# Minibinder variants against a universal stress protein from Trebonia sp.

The target is a universal stress protein from Trebonia sp., or possibly one domain of it. The site spans a helix, the protein's C-terminal strand and neighboring loops, and is a largely nonpolar surface bordered by arginines.

Target sequence: MSTDMPATGDVHLVVGYDGSPPATRALDAAVRLLHGRTGSIEVVYIAHLPAVDMLSADAIAGVEDSFDEVSRDLQAQVRDQLRGREDRWVFARGDGAVPDVLIATAARLRDTHPGDTVAIMVGSSSQAMHRVVGSVAVSLARHADVPIMIVP

Starting minibinder, 64 residues: DDDDDDDDELVLESWFNAPGFPSRRVRVYGPDDDEDELYERWLEEAPEVYWELLEEWARRRRAA

The binder's first strand pairs with the target's strand through backbone hydrogen bonds to I148 and I150, while the binder's helix lies across target A29, R32, L33 and M149. All structures and outcomes here are computed, not measured. Each variant is made from, and compared with, the reference: the best design so far, initially the starting one. All replacements are in the binder.

## P47I

P47, in the binder's helix, rests against target R32 and L33. With isoleucine there, the variant ranks about the same, and the reference is unchanged. I47 touches the same residues, suggesting that either modest nonpolar side chain suits this spot.

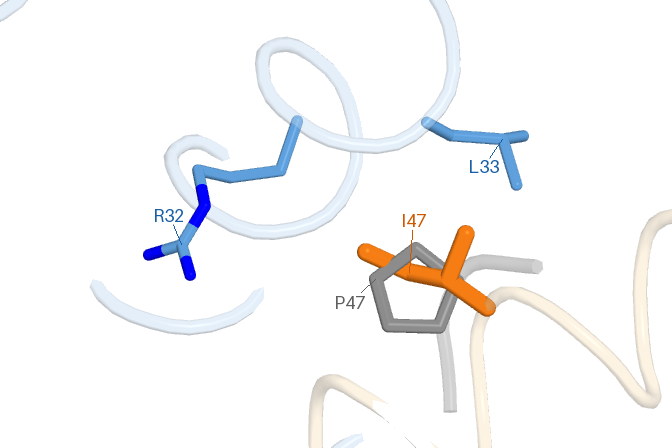
P47I beside target R32 and L33, with the old side chain in gray, the new one in orange and target residues in blue. These views use one predicted model apiece and draw its polar contacts as dashes; the discussion ignores those that don't recur across predictions.

## E13D, A18L and E35F

Binder strand residue E13 forms a salt bridge with target R131, loop residue A18 touches target P147, and helix residue E35 meets target A128. Predicted binding is far weaker, and the variant is dropped. D13 and L18 make no lasting contact, while F35 lies against R131. The shorter aspartate may not reach its partner, but the individual effects cannot be separated.

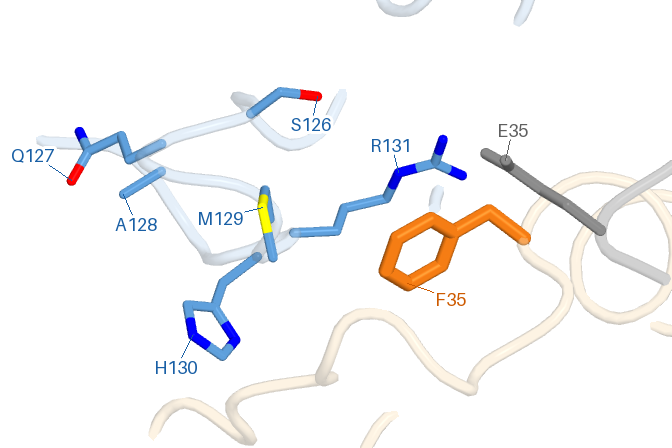
E35F with the target segment from S126 to R131.

## E44P

E44, in the binder's helix, only grazes target R32. The proline variant ranks worse and is not kept. P44 has no steady contact, and neighboring L43 loses both its packing on target A29 and its backbone hydrogen bond to R32. Proline lacks the amide hydrogen that a helix uses, so it probably distorts this turn.

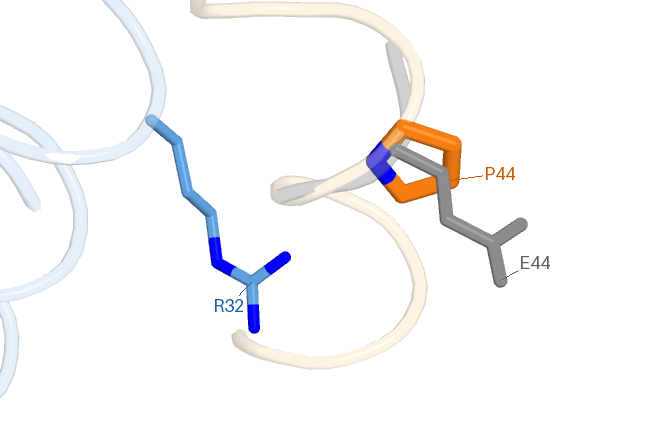
E44P near target R32.

## A18L

A18 sits just past the binder's first strand, against target P147. Leucine alone weakens predicted binding, so alanine stays. L18 still touches P147, but binder E13 and L43 lose their polar links to target R131 and R32. The larger side chain may shift the binder rather than fill spare room.

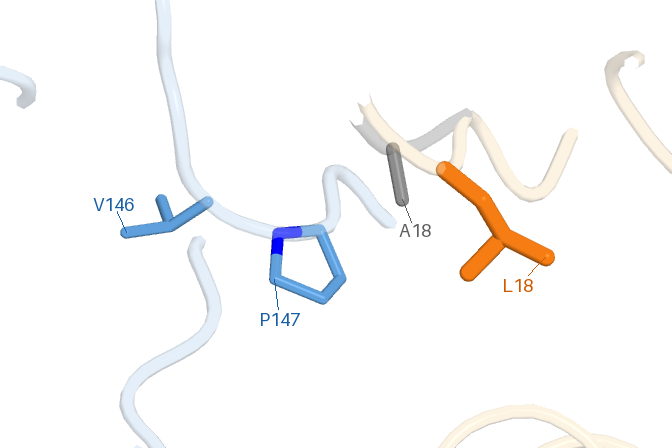
A18L with target V146 and P147.

## W42Y

From the binder's helix, W42 contacts target A29, V151 and P152. The tyrosine variant ranks better and becomes the reference. Y42 keeps V151 and P152 but gives up A29, and the salt bridge from binder E13 to target R131 disappears, so that bridge seems dispensable. A smaller ring may sit more easily against the target's C-terminus, though no added contact explains the gain.

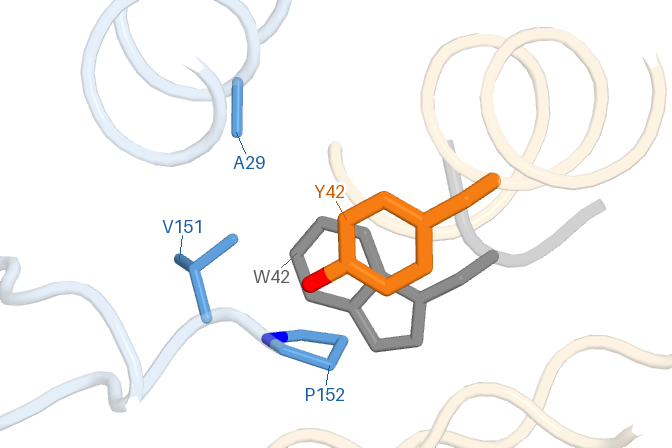
W42Y among target A29, V151 and P152.

## Y39D, Y42M and L54V

All three positions are in the binder's helix. Y39 lies against target R25 and hydrogen-bonds to its backbone, Y42 covers target V151 and P152, and L54 reaches target V11, L33, P147 and M149. This combination ranks far worse and is discarded. D39 forms a salt bridge with R25, but M42 retains only P152 and V54 merely brushes the target. The new charge pair probably cannot make up for the lost nonpolar packing.

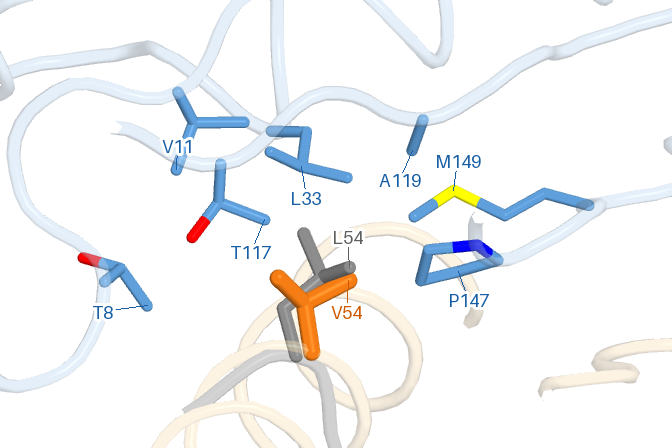
L54V with target residues including V11, L33, P147 and M149.

## A18N and R61Q

Binder A18 touches target P147, and R61, late in the binder's helix, is only marginally in contact with target D145. Predicted binding falls sharply, and the reference stands. The variant has no reliable placement, so its contacts cannot be read. Given the leucine result, a larger residue at 18 is a plausible cause, but R61Q may contribute.

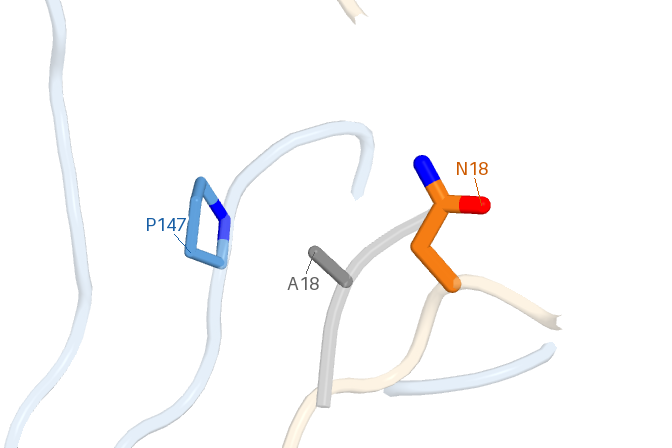
A18N near target P147, with the variant laid onto the reference pose.

## L12K, Y39R and A58P

Binder strand residue L12 contacts target P152. In the binder's helix, Y39 meets target R25, and A58 meets target A7 and T8. The variant ranks far worse and is set aside. No dependable complex is predicted, and any of the changes could be responsible: lysine puts charge at a nonpolar contact, arginine would face another arginine, and proline tends to break a helix.

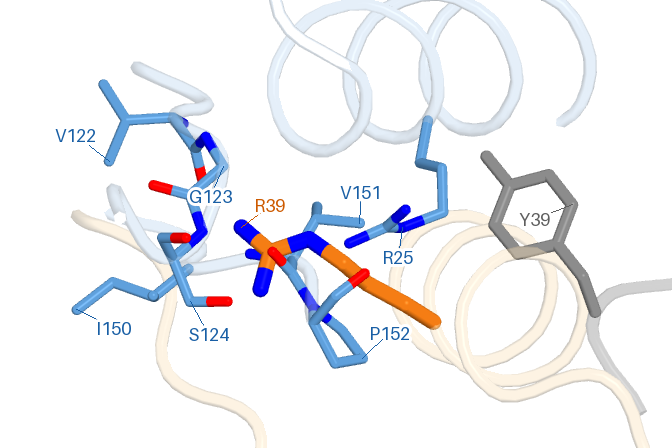
Y39R overlaid on the reference pose, with target residues including R25, V151 and P152.

## S14P, A18G and E44F

Binder S14 lightly touches target I150, V151 and P152, while A18 contacts target P147 and E44 skims target R32. Predicted binding is much weaker, so none is retained. The binder's position becomes uncertain. Proline could disturb the paired strand and glycine could loosen the following loop, although neither is tested alone.

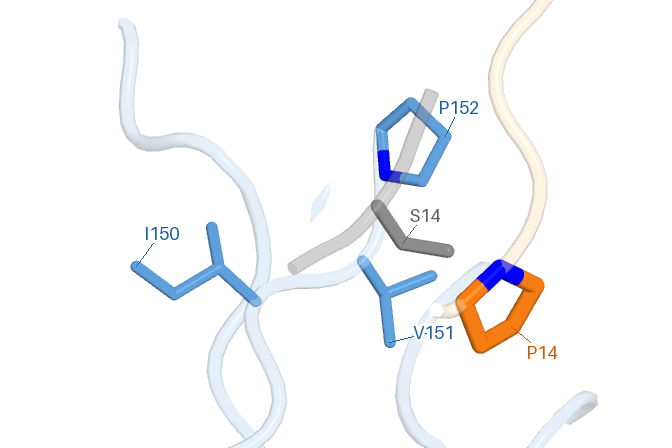
S14P placed on the reference pose beside target I150, V151 and P152.

## E40S, E48R and E55R

Along the binder's helix, E40 and E48 form salt bridges with target R32 and R37, respectively, and E55 touches target T8. The ranking is essentially unchanged, and the reference remains. S40 and R48 have no steady contacts, and R55 only grazes T8. The salt bridges appear to add little, although new contacts from binder P47 to target A29 and binder Y50 to target M121 may offset their loss.

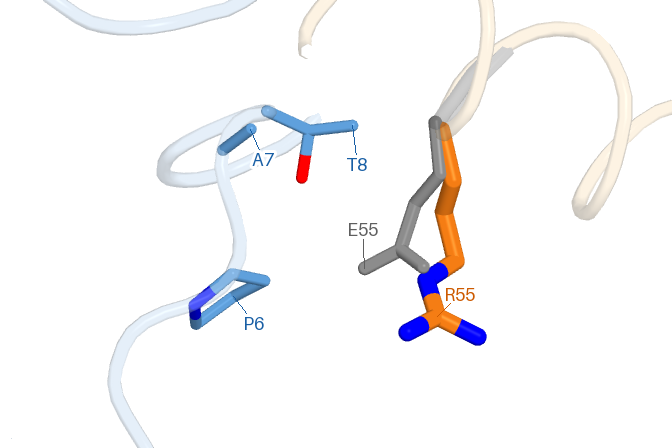
E55R next to target P6, A7 and T8.

## P19K, Y42F and E48G

Binder loop residue P19 rests on target D145 and V146, Y42 on target V151 and P152, and E48 pairs with target R37. Together the replacements rank worse and are not adopted. K19 forms a salt bridge with D145 but loses V146, F42 keeps the tyrosine's contacts, and G48 makes none. Trading proline away and adding a helical glycine may make the binder too flexible, though the missing hydroxyl at 42 could also matter.

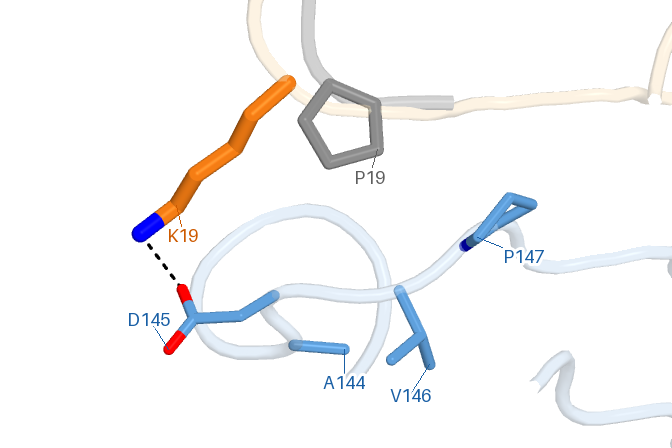
P19K with the target loop from A144 to P147.

## P47W

Binder P47 lies against target R32 and L33. Predicted binding is weaker with tryptophan, and proline is retained. W47 touches the same residues, but binder Y42, L43 and L54 lose contact with target V151, D28 and L33, respectively. Since isoleucine is tolerated, the likely problem is bulk that pushes the helix off its seat.

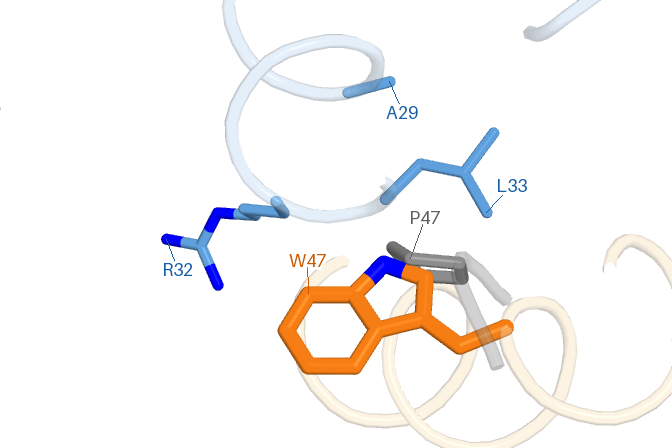
P47W beside target A29, R32 and L33.

## L10R and Y50Q

L10, in the loop before the binder's first strand, has no consistent target contact. Helix residue Y50 packs against target L33, M149 and V151. This pair ranks better, and both replacements enter the reference. R10 only brushes target A128 and H130, Q50 keeps just M149, and binder S14 now packs against V151. A slimmer residue at 50 might let the strand settle closer, but contacts are lost overall, and neither replacement can be credited alone.

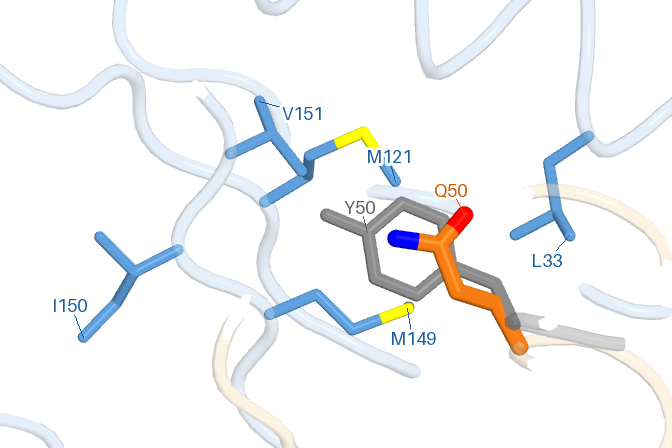
Y50Q with target L33, M121, M149, I150 and V151.

## L12N

L12, in the binder's first strand, packs against P152, the target's last residue. Asparagine makes predicted binding far weaker, so leucine stays. The variant yields no trustworthy pose. Asparagine is similar in size but polar and less suited to strands, which suggests that this position needs a nonpolar, strand-compatible residue. The earlier variant containing L12K fits that reading.

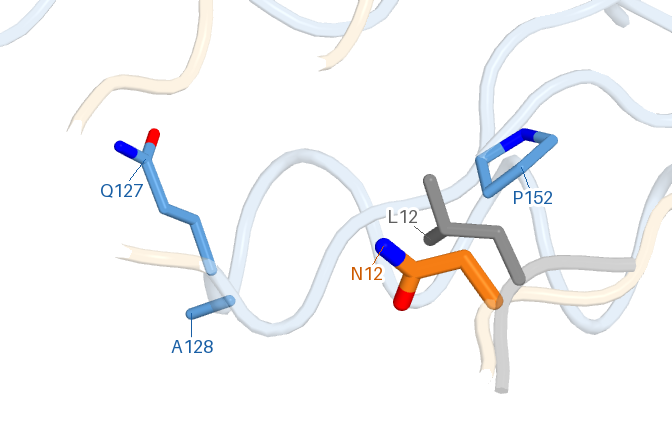
L12N near target Q127, A128 and P152.

## W15D and N17F

Both positions belong to the binder's paired strand. W15 contacts target M129 and I150, and N17 touches target A141; their backbones hydrogen-bond to target I150 and I148, respectively. The variant ranks far worse and is abandoned. It cannot be placed with confidence. Aspartate would put a charge where a large ring covers nonpolar surface, but this variant alone cannot distinguish the two changes.

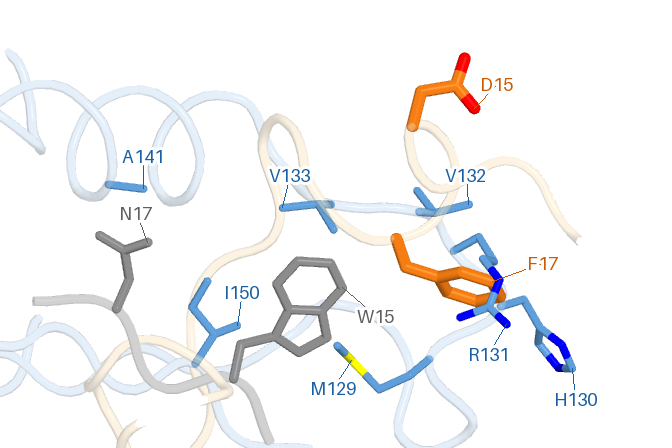
W15D and N17F laid onto the reference pose, with target residues including M129, A141 and I150.

## D3Y

D3 lies in the binder's acidic N-terminal tail and makes no lasting contact with the target. Predicted binding hardly changes, and the reference is kept. Y3 finds no partner either, as expected for a position away from the interface.

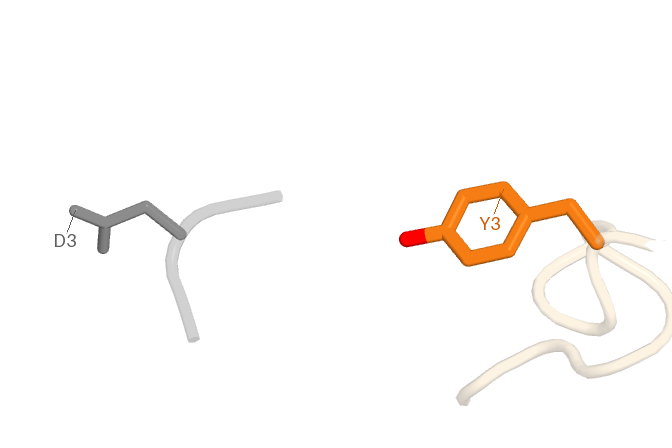
D3Y with the old binder laid onto the new pose, and no target residue close enough to draw.

## D1S, N17F and V26I

Binder D1, at the N-terminus, and V26, in the second strand, have no steady target contacts. N17 touches target A141 and pairs with the backbone of target I148. Predicted binding is stronger, and this variant becomes the reference. S1 and I26 remain off the interface, while F17 preserves the asparagine's contacts and adds packing against target I150. That nonpolar contact is the likeliest source of the gain, though it is not isolated. Tolerance of F17 here also points to W15D as the main problem in the earlier pair.

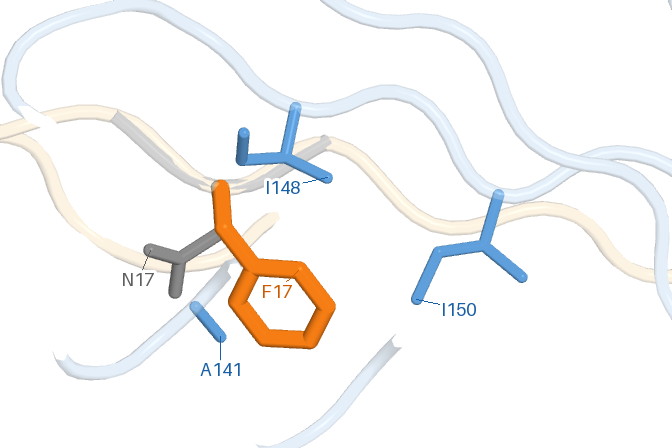
N17F with target A141, I148 and I150.

## W57Y

W57, late in the binder's helix, spans target T117 and P147. With tyrosine the design ranks worse, so tryptophan is kept. Y57 retains P147 but loses T117, and contacts regained by binder Y42 and L43 do not compensate. Unlike position 42, this site seems to need the broader ring.

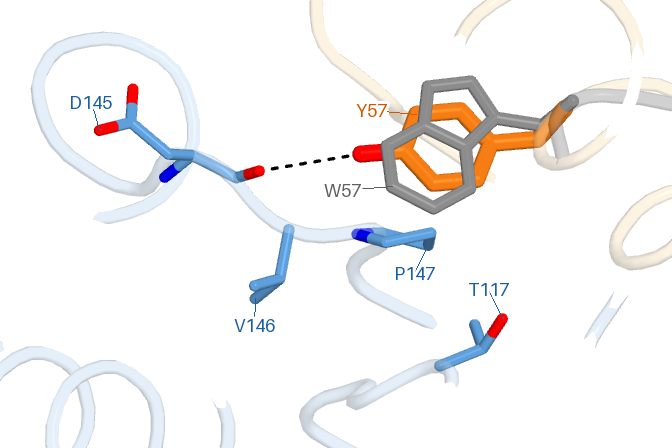
W57Y with target T117, D145, V146 and P147.

## The final design

The best design carries D1S, L10R, N17F, V26I, W42Y and Y50Q. It ranks far better than the start, and its interface is predicted with confidence.

Final sequence: SDDDDDDDERVLESWFFAPGFPSRRIRVYGPDDDEDELYERYLEEAPEVQWELLEEWARRRRAA

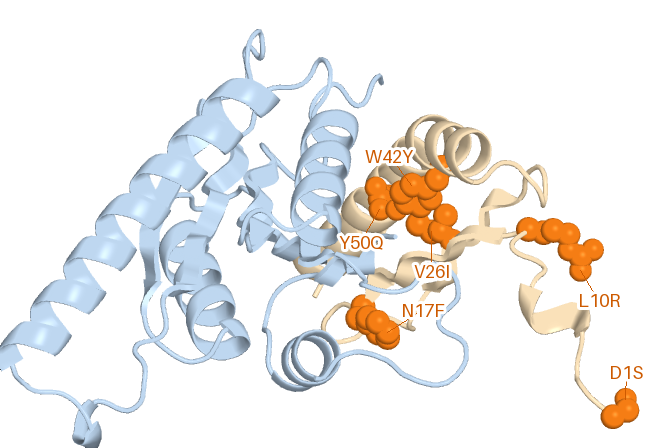
The final complex, with the target in pale blue, the binder in pale orange and side chains that differ from the start as orange spheres.

## What the predictions favor

The predictions favor a binder strand paired with target I148 and I150 and lined with nonpolar side chains. Binder position 12 needs a residue like leucine against target P152. Large rings at 15 and 17 appear to suit target I150 and A141, and a small alanine at 18 suits target P147.

In the binder's helix, size matters position by position. Tyrosine is favored over tryptophan at 42, tryptophan over tyrosine at 57, and a modest nonpolar residue at 47, against target R32 and L33. Y39 and L54 are worth keeping, though they are changed only in combinations. Glutamine is accommodated at 50, alongside R10.

Salt bridges to the bordering arginines appear secondary, and the tail positions tried make no lasting contact. The changes to avoid are polar or charged residues at 12 and probably 15, extra bulk at 18 or 47, and new prolines within the helix or, less certainly, the paired strand.